The target was the HicB-like antitoxin of toxin-antitoxin system domain-containing protein from Peptostreptococcus russellii.

Target sequence: MNGASRAYPTILKKTESGYSVFVPDLNIEKEGRDIASALSIVKESIKKMVLKCNKEGIKIPYPHSKKFEHNKDDILTLVEINFKDLMS

Starting nanobody, numbered sequentially along the chain: QVQLQESGGGLVQAGGSLRLSCAASGNISDIKVMGWYRQAPGKERELVASILRLGHANYADSVKGRFTISRDNAKNTVYLQMNSLKPEDTAVYYCAATERPLFAGLLYRPSGWQYWGQGTQVTVSS

Here is the predicted structure of the unmutated complex.
């Protein structure tokens, strides 16, 4: 395995019911009541996707966060996935 | 199997508007991404817009600000509102959908999409 962890650029946007969370490289969008909830939900979704892709032989892109659209009030962060721990 | 059926194409003068619809039917489980491609004569099929289940949309630069993609999940239907149409928008417009993950790099590749409609002609006269 190349690289133990990957950190995916992640965009959080305030919504009327909480926060939306979008991971551009993976094209994944989730929603949570608050920031912690939204990040937890998207992180679990990525883990499930990684396990399914690994089982099916589908290659998961490395983080490549050159350009993504965001507004001033958006929260930009990283979601770290430890592929070594997940795959073992 | 999922079937996609487009409607709403036609002939319109430059500056006009059209609204395309595409309904998915058949054995649907979970359509993760829906979108629109177009193909002008002699050109490769290109992504126009895509939309995720919760509403996050992606647009080709050439249509930003003029086209709006939307989705009704209860009806498994995707729409493309096309405003300020130009002759350069003349093409066959294809609906596309997938129930598989569609990473950002695959959005622009027709091979990344599982299901395709038969297309609807949009012709914009000057």

All structures and binding effects were predicted by computation, and none was measured.

The first candidate changed L to D at position 54, in CDR2. The bottom line was much poorer predicted binding than the starting design, which remained the reference. L54 had rested against target E29 and K30, but with aspartate the nanobody could not be placed reliably. A carboxylate beside E29 probably brought repulsion while also removing nonpolar surface.

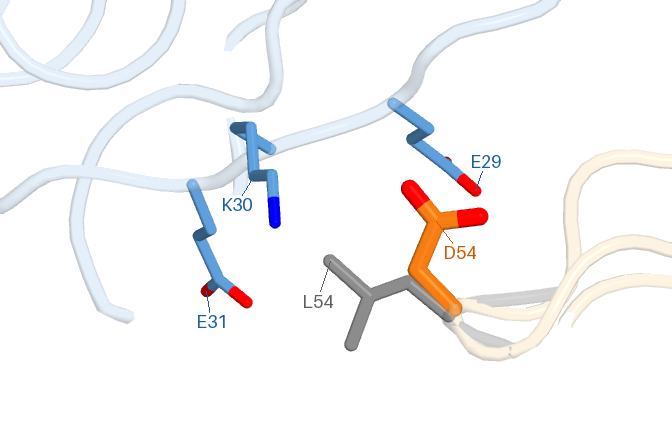
L to D at position 54, overlaid on the earlier pose, with the old side chain gray, the new one orange and target E29, K30 and E31 blue. In every panel, a dashed line is a polar contact in that particular model; the text follows the consensus of the predictions, so the two can differ.

F to P at position 103, when placed in the reference, shifted predicted binding sharply for the worse. This CDR3 phenylalanine had lain against a hydrophobic patch of target L26, M49, I60 and P61. No dependable binding pose emerged with proline, suggesting that the aromatic ring served as an anchor.

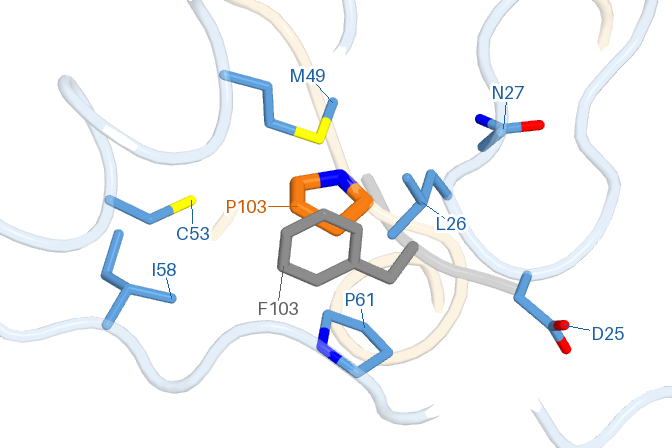
F to P at position 103, with target L26, M49, I58 and P61.

L to Y at position 54 seemed to diminish modelled affinity. Tyrosine kept the packing against target E29 and K30, reached E31 and made a backbone hydrogen bond to E29. Elsewhere, binder L52 gained contact with target I28, while binder A104 stopped packing against target D25. The added contacts did not explain the decline.

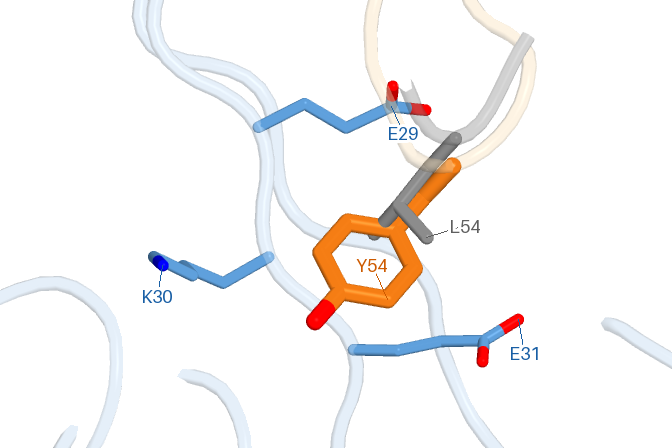
L to Y at position 54, with target E29, K30 and E31.

In the candidate with G to L at position 112, predicted recognition of the target was greatly improved, and it became the reference. Neither residue at this CDR3 position made lasting contact with the target. Elsewhere, binder R53 and L54 gained backbone hydrogen bonds to target E29, and binder N58 gained a hydrogen bond to target N27. Binder H56 lost its backbone bond to E29, and binder L54 and P101 lost their packing against target K30 and M49, respectively. Replacing a flexible glycine may have restrained CDR3 and indirectly reseated CDR2 along the target strand.

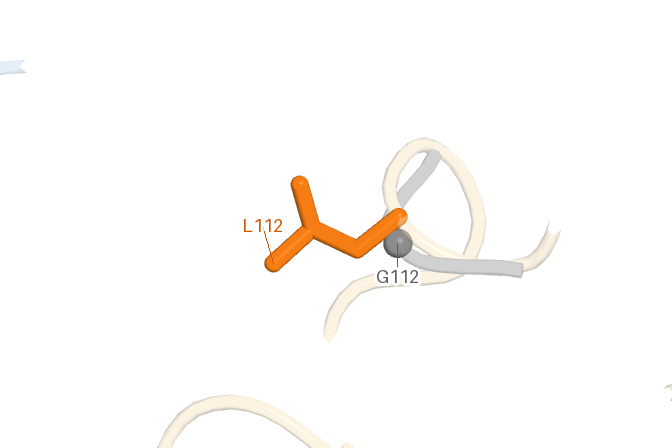
G to L at position 112, with the old binder overlaid on the new pose and no target residue near enough to draw.

Against the new reference, R to K at position 100 lost heavily on predicted affinity. The CDR3 arginine had formed a salt bridge with target E56 and leaned on target K52 despite their like charges. Lysine held no steady contact, although binder P101 regained target M49. Positive charge alone appeared insufficient, perhaps because the bridge needed arginine's reach and broad guanidinium group.

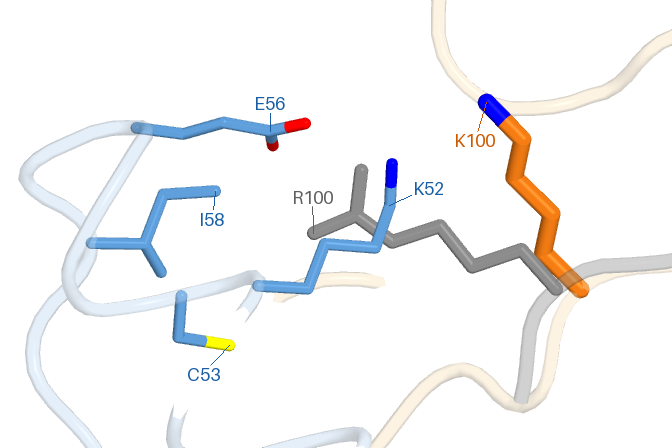
R to K at position 100, with target K52, C53, E56 and I58.

The bottom line on F to N at position 103 was far poorer computed binding. Phenylalanine had covered target L26, M49 and P61 in the reference, whereas the asparagine candidate had no trustworthy pose. A small polar amide was presumably a poor match for that greasy surface.

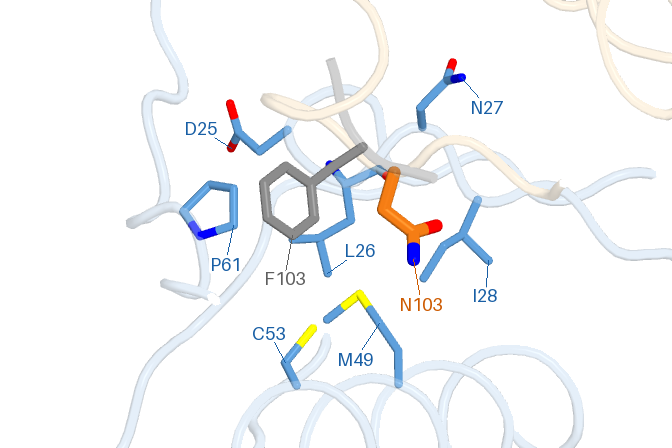
F to N at position 103, with target L26, M49, C53 and P61.

H to G at position 56, introduced into the reference, shifted predicted binding unfavorably. The CDR2 histidine had rested on target F22, and glycine traded that contact for a backbone hydrogen bond to target E29. Binder L52, L54 and A104 gained contacts with target I28, K30 and D25, respectively, while binder R100 and L106 lost their packing against target K52 and I58. The gains apparently did not repay the lost packing or the added flexibility.

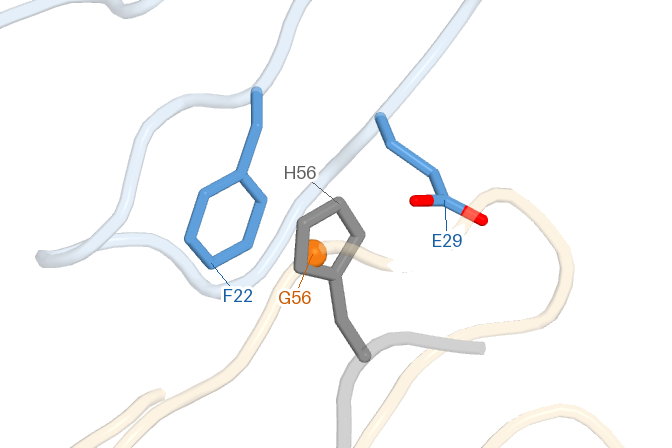
H to G at position 56, with target F22 and E29.

F to P at position 103, now tried alongside L112, seemed to diminish predicted affinity severely. This time proline touched target L26, M49 and P61, just as phenylalanine had. Binder A104 gained a backbone hydrogen bond with target D25, and the charge of binder R100 no longer sat close to target K52. None of this explained the loss, though proline probably covered the patch less fully and constrained the loop.

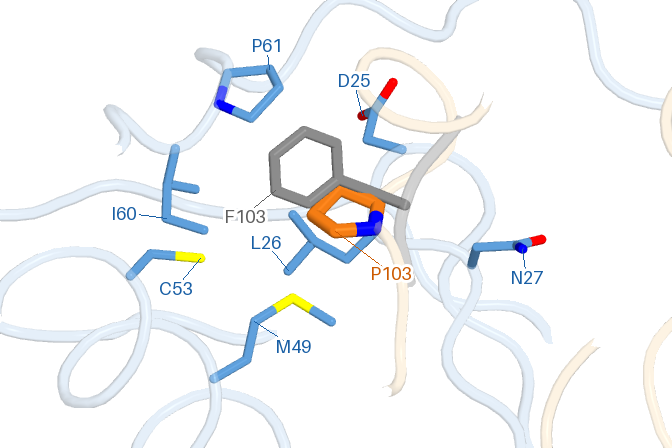
F to P at position 103, with target D25, L26, M49 and P61.

With L to F at position 54, modelled recognition of the target was much poorer than in the reference. Phenylalanine retained leucine's backbone bond to target E29 and its packing against E29 and E31, and also reached target S20. The contacts offered no clear cause. Together with the tyrosine result, this suggested that an aromatic ring fitted this polar stretch of strand less comfortably than leucine.

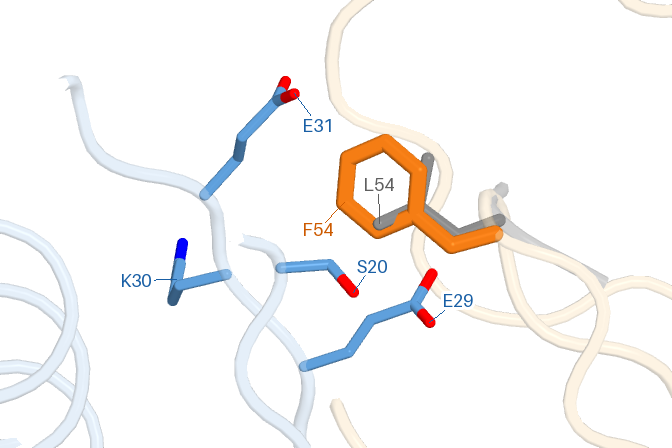
L to F at position 54, with target S20, E29, K30 and E31.

Against the reference, L to M at position 106 lost on computed affinity. This CDR3 side chain moved its contact from target I58 to target C53, while binder F103 picked up target I60. Both residues were hydrophobic, so shape may have decided the matter, with branched leucine fitting against I58 more readily than flexible methionine.

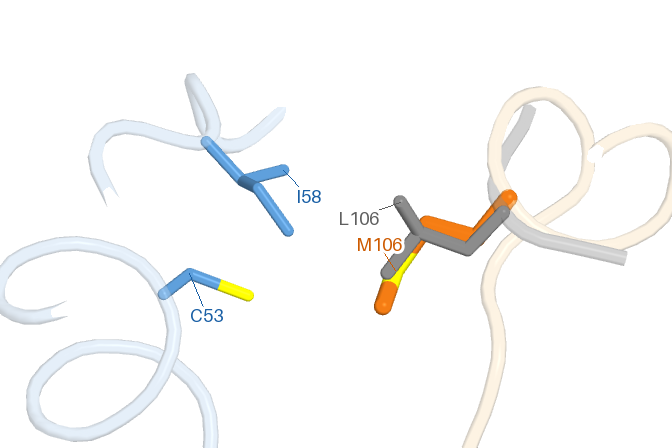
L to M at position 106, with target C53 and I58.

For H to K at position 56, the bottom line was much weaker predicted binding. Lysine still touched target F22, so no change of partner accounted for the drop. Since glycine had also fallen short, the likely preference was for histidine's flat, largely uncharged ring against the target's aromatic side chain.

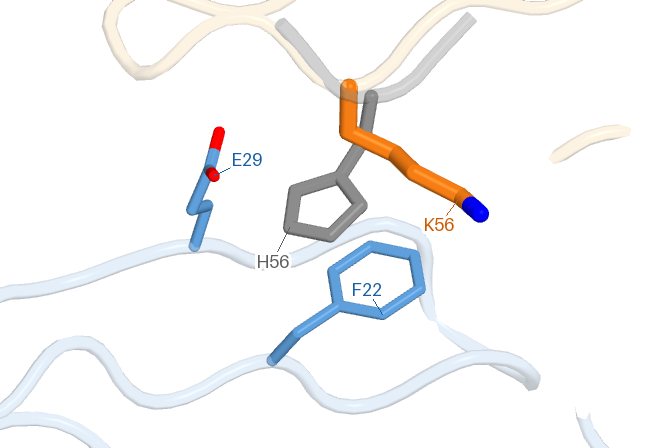
H to K at position 56, with target F22 and E29.

R to E at position 100, when placed in the reference, caused a large unfavorable shift in modelled binding. Glutamate replaced the like-charge pairing with target K52 by a salt bridge, but gave up arginine's packing there and its bridge to target E56. The nearby E56 may also have repelled the new acid. As with lysine, arginine's combination of contacts appeared hard to replace.

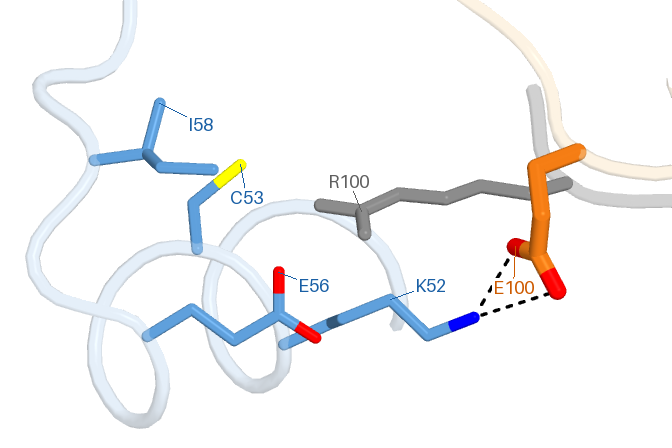
R to E at position 100, with target K52, C53, E56 and I58.

L to K at position 102 seemed to cut predicted affinity steeply. The backbone hydrogen bond from this CDR3 position to target N27 survived, and binder F103 gained target I60. However, binder N58 lost its bond to N27, and binder R100 lost its packing against target K52 and its bridge to target E56. The new charge may have unsettled the loop and the contacts around it.

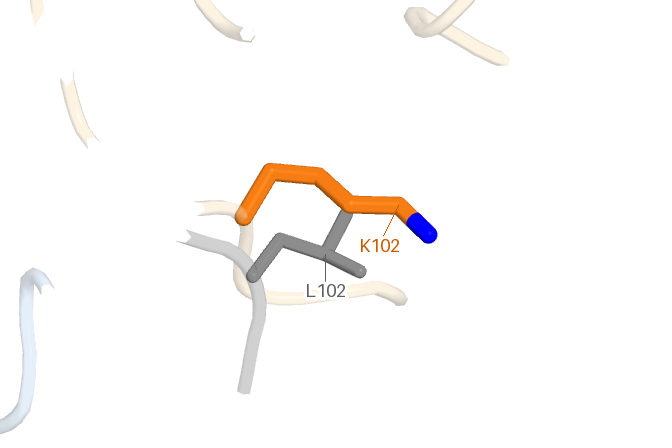
L to K at position 102, with no target residue near enough to draw.

In the candidate with P to D at position 101, predicted recognition of the target improved, and the edit joined L112 in the reference. Proline had only grazed target I28, S45 and M49. Aspartate settled against I28 and formed a salt bridge with target K30, while its CDR3 neighbor F103 added target I58 and I60. The gain plausibly came from matching a charge at an underused position, perhaps helped by freeing the backbone from proline.

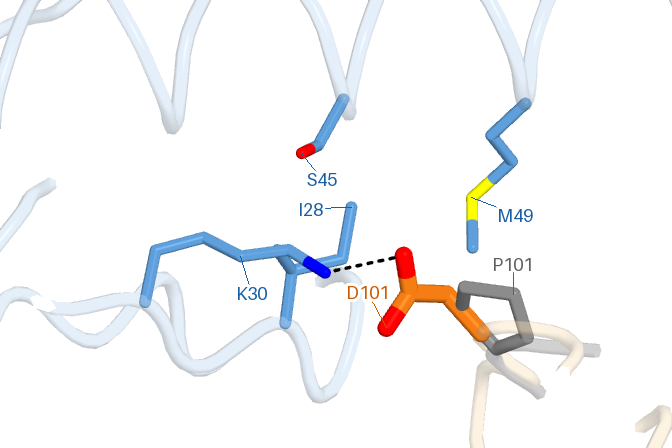
P to D at position 101, with target I28, K30, S45 and M49.

Against this reference, R to H at position 109 lost by a wide margin on predicted affinity. Both side chains touched target I58, but the rest of CDR3 responded. Binder D101 gained contacts with target S45 and M49, and binder F103 with target C53. Meanwhile, binder R100 lost its packing against target K52 and its bridge to E56, and binder L102 lost its backbone bond to target N27. R109 may therefore have helped hold the loop in a productive shape.

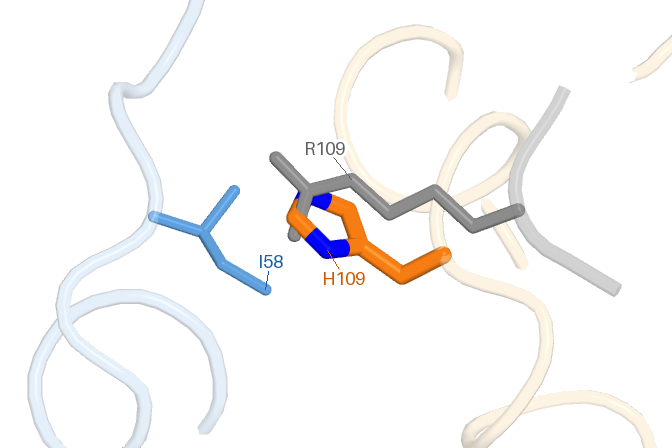
R to H at position 109, with target I58.

The bottom line on F to L at position 103 was far poorer modelled binding. Leucine kept target L26, M49 and P61 but did not reach I58 or I60 as phenylalanine had. Hydrophobic character alone seemed inadequate without the breadth to span the patch.

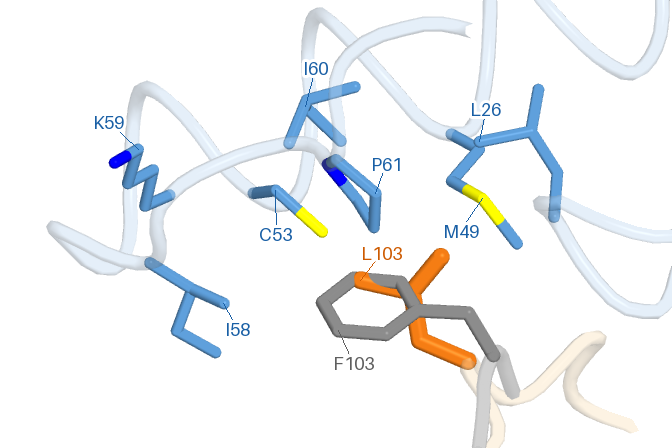
F to L at position 103, with target L26, M49, I58, I60 and P61.

F to P at position 103, placed in the reference carrying D101 and L112, shifted predicted binding strongly for the worse. Like leucine, proline retained target L26, M49 and P61 and gave up I58 and I60. Its poor showing in each background supported the idea that this site needed a large, flat ring.

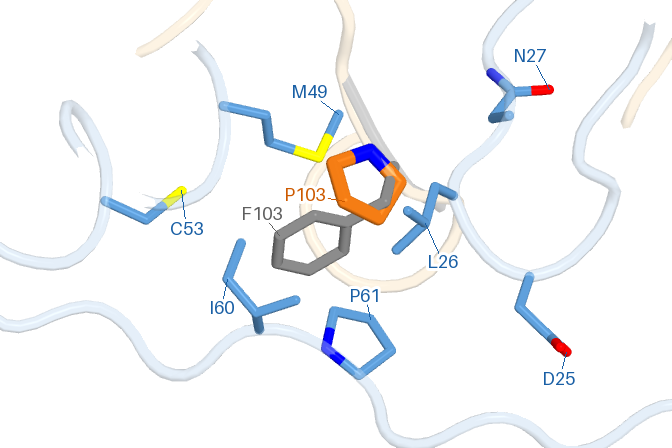
F to P at position 103, with target L26, M49, I60 and P61.

The best design overall carried G to L at position 112 and P to D at position 101. It had a confidently modelled interface and was predicted to bind far better than the starting nanobody.

Final sequence: QVQLQESGGGLVQAGGSLRLSCAASGNISDIKVMGWYRQAPGKERELVASILRLGHANYADSVKGRFTISRDNAKNTVYLQMNSLKPEDTAVYYCAATERDLFAGLLYRPSLWQYWGQGTQVTVSS

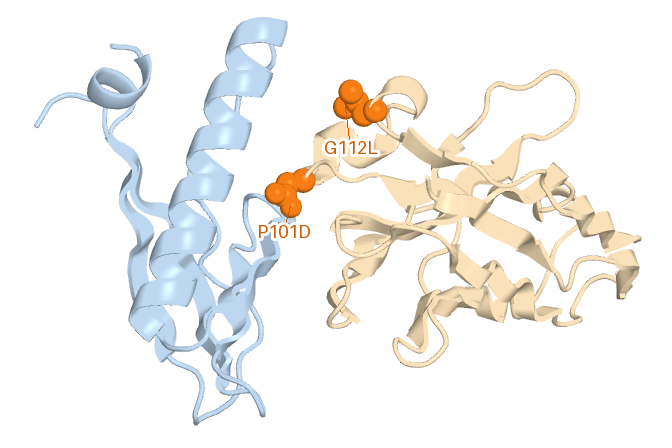
The whole final complex, with the target pale blue, the binder pale orange and the side chains that differ from the start as orange spheres.

The predictions favored a binder whose CDR3 covered the target's hydrophobic patch and paired with the charges around it. That meant phenylalanine at position 103, spanning target L26, M49, I58, I60 and P61, with leucine at 106 and arginine at 109 against target I58. Arginine at 100 supplied a salt bridge to target E56, and aspartate at 101 supplied one to target K30. Leucine was preferred to lysine at 102 and to glycine at 112, probably through effects on loop shape.

In CDR2, the predictions favored leucine at 54 against target E29 and E31, and histidine at 56 against target F22. The best model also had backbone hydrogen bonds from binder R53 and L54 to target E29, and contacts from binder L52 and N58 to target N27, although positions 52, 53 and 58 were never varied.

The computed outcomes argued against smaller or polar residues at 103, acidic or aromatic residues at 54, glycine or lysine at 56, and charge reversal at 100. Even mild-looking swaps, such as lysine at 100, methionine at 106 and histidine at 109, lowered predicted affinity. Extra contacts were no guarantee of improvement, and the edits that helped left the established contact residues in place and changed positions that had scarcely engaged the target.